Target, a nitroreductase from Actinomycetes (possibly one domain of it): MTKLRNSWLWLLKNTLNRLTAKLARSGHGPFCLVRHVGRKSGRVYETPIIVAAAPGGFVAELTYGENVNWYRNIVAAGGCELVVGGATHTVTGIDRYPADAGRRAFGFPAVLVLRLLRRNEFRLLRTSD

Starting binder, a nanobody (VHH) of 114 residues: QVQLVESGGGLVQAGGSLRLSCAASGSLEGALRAGWYRQAPGKQRELVAAIPLNGNINYADSVKGRFTLSRDNAKNTVYLQMNSLKPEDTAVYYCNVVKNGEYWGQGTQVTVSS

In silico complex, binder last:
């Protein structure tokens, strides 16, 4: 019984991963670059992340939590730049974002993948434009 | 593309003052960093003064109290007022702006004679 559930979950994850990649290429929640200043090095880095448009900016999901370097750097600096579809946006604020709204921001069917994978850590990257 | 044009460098006696200017071809509002670095011969480029996005100006310890960084957003210009200059301040000073990428000026020589 447990072995059959694990196999079934494995099949669902692989199918949804393909749908997520297709959605990222074609629609809302575009692949973007975070340009951030290293809090120790002072160097400028660019890190690819996936975001979804939302009122006031863009929603990011923290797949690896708050301890990733790009996130720690933008918190320390009080902002960053986001390059979305070739356009640069200035992020001037970072807010916690409700998990249900965060999942919905990514649209169908990404919202289903995020629910299945129990993704709960979202942030609004507030833009000044 | 942001173009940075530095001016105000030169030769000055110890104890003297210089004002460096960096004129940007576009707006400096919202820049992640705007300021000045310097590089003395045989040394690594080091921060002198910078305005990060949060607005809290960072100065190198060696220049605190002597140098003042300011920005005129209407003129898209960053200024470095350097007072009480010492021979160890001798270096090439570079304007640095991080906005829509990272940009550097060509450098301006500051030489402080004893």

The site took in the target's strand residues V37, V44, C80, E81 and T88–T92, the loop at R39–S41, and a helix end and turn at V75–G79. Numbering is sequential along each chain and follows no antibody scheme. All structures were computed, and changes in binding reflect how a prediction model judged each variant's interface, with nothing measured.

The first mutant combined L53→T in CDR2 with K99→N in CDR3, and ranked far worse than the starting design. L53 had rested against target G79, while K99 only grazed target E81. The mutant could not be placed reliably on the target, and the two replacements could not be judged apart.

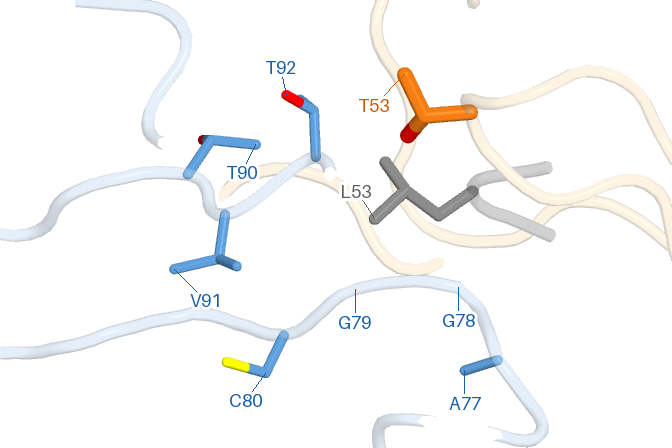
L53→T near target G78, G79 and T92, with the old side chain gray, the new one orange and target residues blue. Only one of the repeated predictions is pictured each time, with dashes for its possible hydrogen bonds; the text counts only contacts that most of the models share.

G101→R, in CDR3, was predicted to be very harmful. The glycine had lain at the edge of contact with target R35 and E81, and again no dependable binding mode emerged. A long side chain may not fit there.

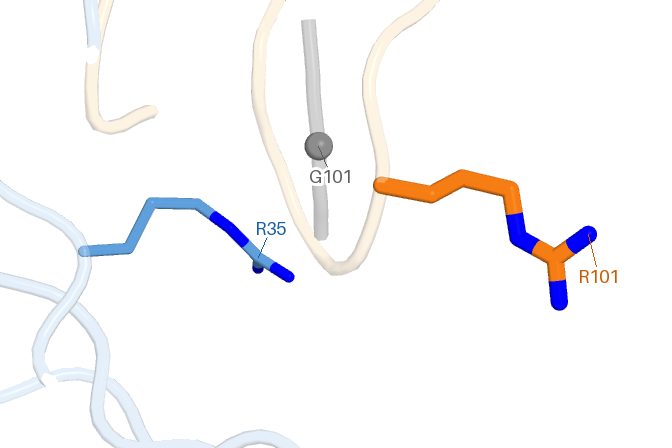
G101→R beside target R35.

With R33→Q in CDR1, the binder was predicted to bind far more tightly. Glutamine kept arginine's hydrogen bond to the backbone of target G42 and also packed against target V37 and G42. Binder framework residues Y37 and L47 now reached target S41, and binder P52 met target A77. A shorter, neutral side chain probably let the surfaces settle closer. This became the working design.

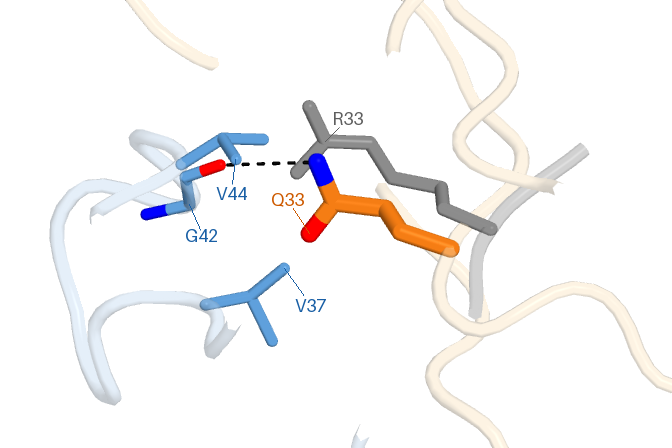
R33→Q with target V37, G42 and V44.

Pairing N58→Y in CDR2 with G101→Y gave a mutant that ranked far worse. N58 had hydrogen-bonded to the backbone of target R39, and the backbone of G101 to target E81. Neither tyrosine kept its bond, and the framework lost its hold on target S41. Either replacement could have been responsible.

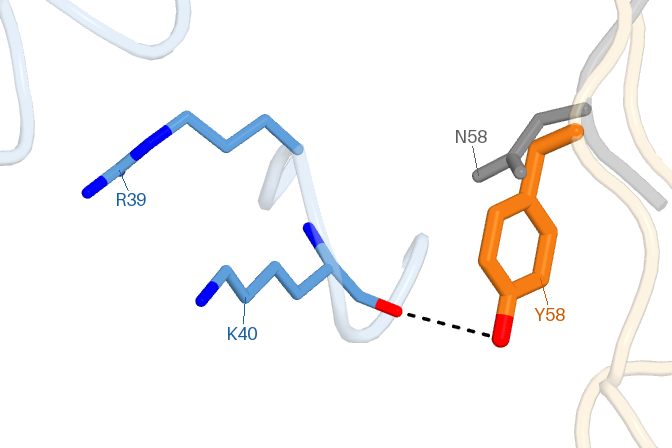
N58→Y beside target R39 and K40.

G30→A and L32→I, both in CDR1, were together predicted to be helpful. Alanine, like glycine, only brushed target T90. Isoleucine kept leucine's packing on target V37, C80 and E81 but no longer lay against target H36. The contacts offered no clear reason for the gain. Both replacements joined the working design.

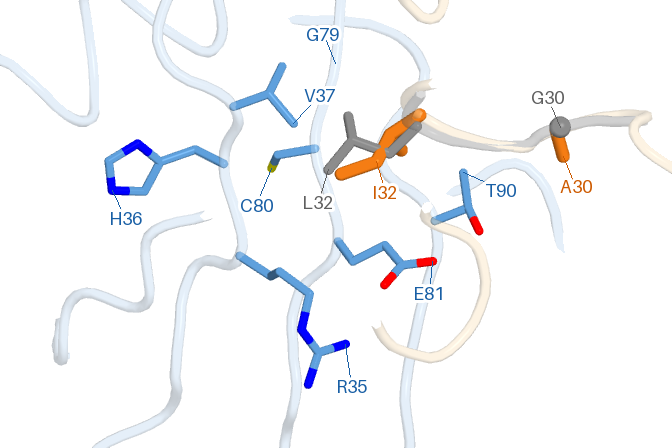
L32→I and G30→A near target V37, C80, E81 and T90.

The reversion Q33→R ranked far worse. Arginine still bonded to the backbone of target G42 and touched target V37, but packing on G42 was lost, as was that of binder L47 on target S41. The hydrogen bond alone was evidently not enough.

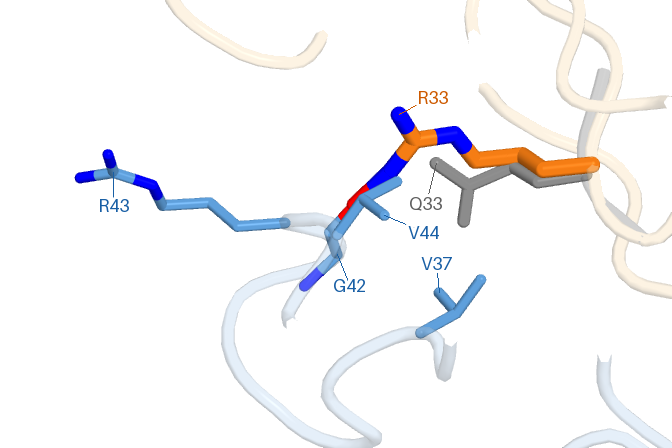
Q33→R with target V37, G42, R43 and V44.

A mutant carrying Q33→F and L53→F was predicted to bind much more weakly. F33 lay on target V37 and V44, but its ring could not supply the hydrogen bond to target G42. F53 covered target G78, G79 and T92, as leucine did in the working design, yet lost the backbone bond to target A77. With both positions disturbed, neither could be singled out.

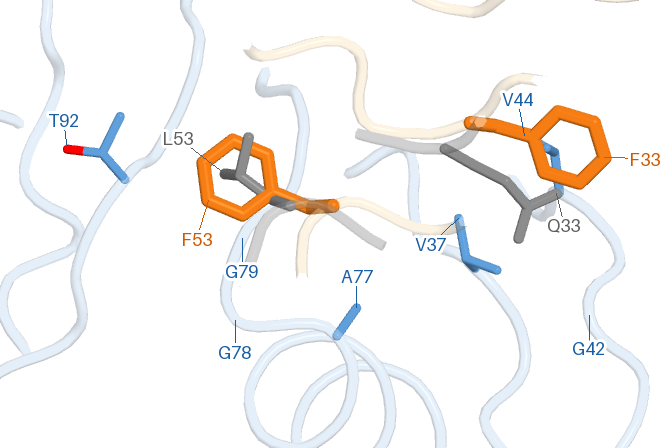
L53→F and Q33→F with target V37, G42, V44, G78, G79 and T92.

L53→G was predicted to be very harmful. Glycine gave up the packing on target G78, G79 and T92 and the backbone bond to target A77, and binder N54 drew away from G78. The target's two glycines leave their backbone exposed, and a sizeable side chain probably serves to cover it.

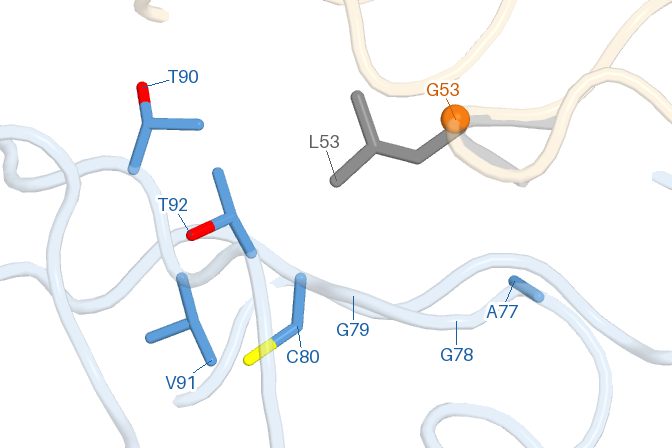
L53→G over target A77, G78, G79 and T92.

At the next position, N54→L ranked far worse. Leucine kept the backbone bond to target A77 but lost asparagine's hydrogen bond to the backbone of target A76, and binder L53 lost its own bond to A77. Helix ends expose unpaired backbone groups, which likely favored an amide here.

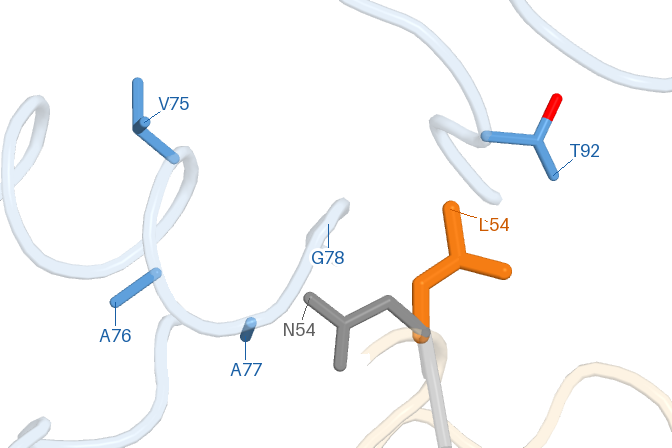
N54→L beside target A76, A77 and G78.

I32→L was predicted to be harmless, leaving the ranking about level. Both isomers packed on target V37, C80 and E81, and binder N100 picked up contact with target T88. This pointed to G30→A as the source of the earlier joint gain. The working design kept I32.

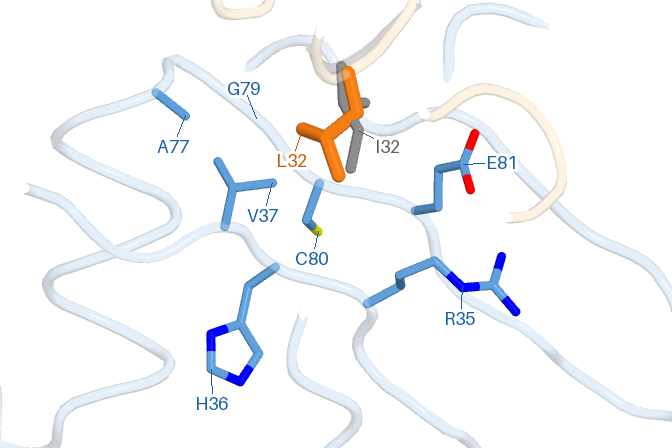
I32→L against target V37, C80 and E81.

Much weaker binding was predicted for L53→N. Asparagine stayed on target G78 and G79 and formed a hydrogen bond to the G78 backbone, but lost target T92 and the backbone bond to target A77. The new polar contact apparently did not make up for leucine's broader coverage.

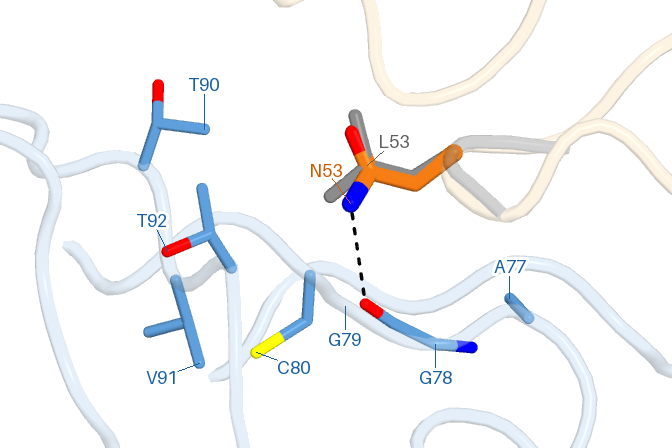
L53→N with target A77, G78, G79 and T92.

Q33→K ranked worse. Lysine reproduced glutamine's contacts with target V37 and G42, hydrogen bond included, although binder L47 came off target S41. As with arginine, positive charge may have been unwelcome near a loop bearing target R39, K40 and R43.

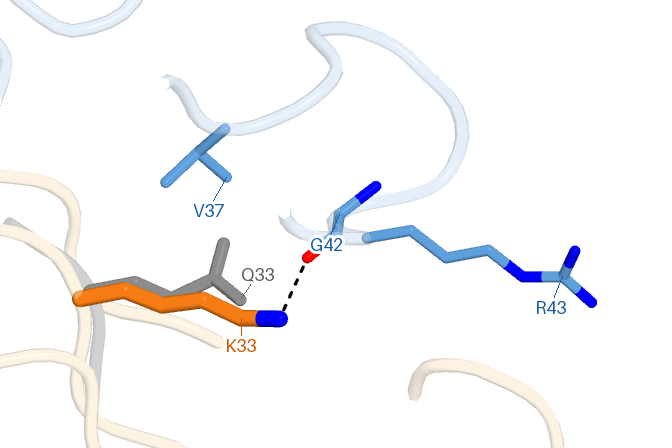
Q33→K with target V37, G42 and R43.

The A30→L mutant was predicted to bind more tightly. Alanine had just reached target T90, while leucine also skimmed target T92 and S128. Extra nonpolar surface at the rim may have helped, though such light contacts did not establish a cause. L30 entered the working design.

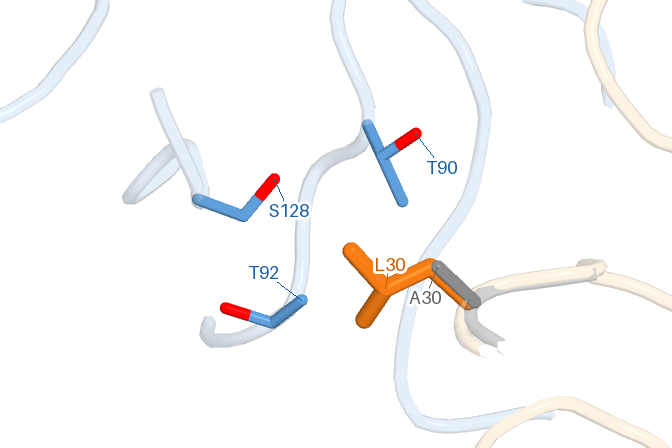
A30→L near target T90, T92 and S128.

I32→L combined with P52→E in CDR2 ranked far worse. L32 held target V37 and C80 but not E81. Glutamate lost proline's packing on target A77, and binder Q33 and Y37 loosened from the loop at target S41 and G42. Since I32→L had been harmless alone, the charge placed beside small nonpolar residues was the likelier cause.

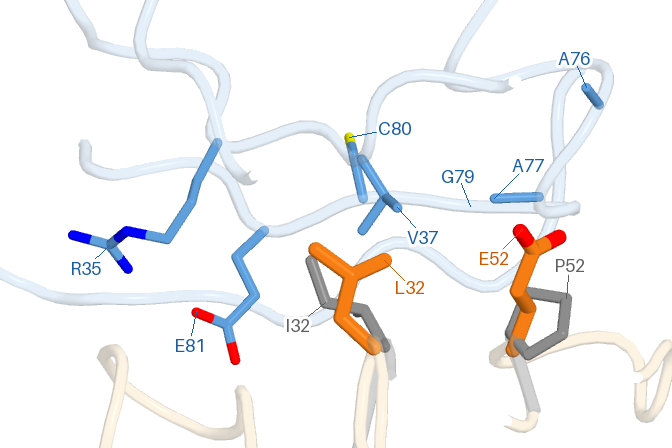
I32→L and P52→E near target V37, A76, A77, C80 and E81.

L53→Y left predicted binding about the same. Tyrosine preserved the backbone bond to target A77 and the packing on target G78, G79 and T92, while binder L30 settled against target S128. The position thus had room for an aromatic ring, but the working design retained leucine.

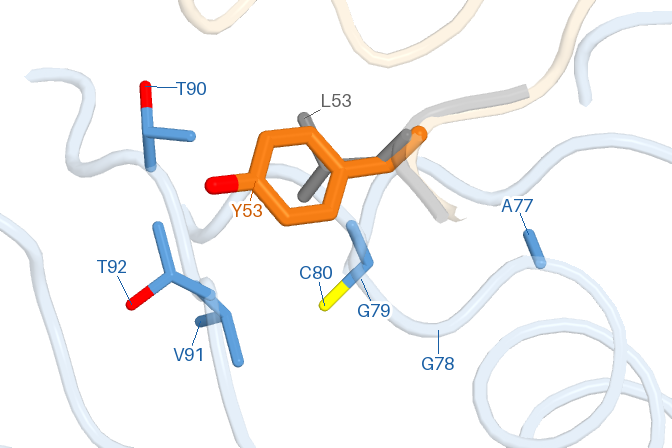
L53→Y over target A77, G78, G79 and T92.

P52→L also ranked about level with the working design. Leucine took over proline's packing on target A77, although binder L53 lost its backbone bond to A77 and its contact with target G78. That bond was therefore not indispensable. P52 was kept.

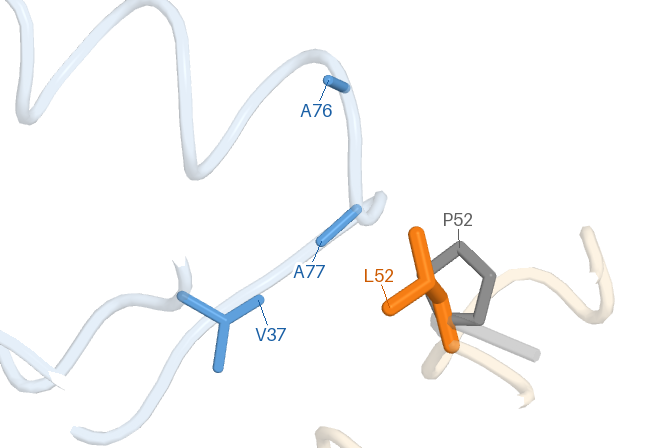
P52→L beside target V37, A76 and A77.

The best design overall carried G30→L, L32→I and R33→Q. It ranked far better than the start and had a confidently modelled interface.

Final sequence: QVQLVESGGGLVQAGGSLRLSCAASGSLELAIQAGWYRQAPGKQRELVAAIPLNGNINYADSVKGRFTLSRDNAKNTVYLQMNSLKPEDTAVYYCNVVKNGEYWGQGTQVTVSS

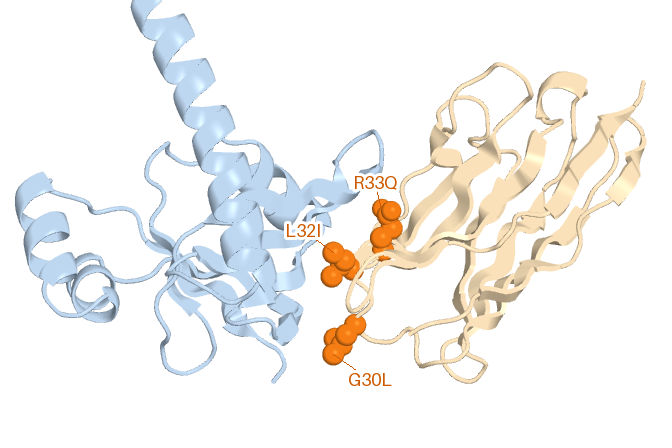
The final complex, with the target pale blue, the binder pale orange and side chains that differ from the start as orange spheres.

The predictions favored a binder that fitted closely against the target's exposed backbone. In CDR1, this meant neutral glutamine at 33 for target V37 and G42, isoleucine or leucine at 32 for target V37, C80 and E81, and leucine at 30 on the rim. In CDR2, it meant nonpolar proline or leucine at 52, leucine or tyrosine at 53 to cover target G78, G79 and T92, and asparagine at 54 for the helix end. Framework Y37 and L47 held the target's S41–G42 loop. In CDR3, V98 and E102 lay on target V44, while the backbones of N100 and G101 bonded to target E81.

The predictions disfavored positive charge at binder position 33, small or short polar residues at 53, leucine at 54 and arginine in place of G101. Glutamate at 52 and tyrosine at 58 or 101 also looked unfavorable, though they were tested only in pairs of replacements.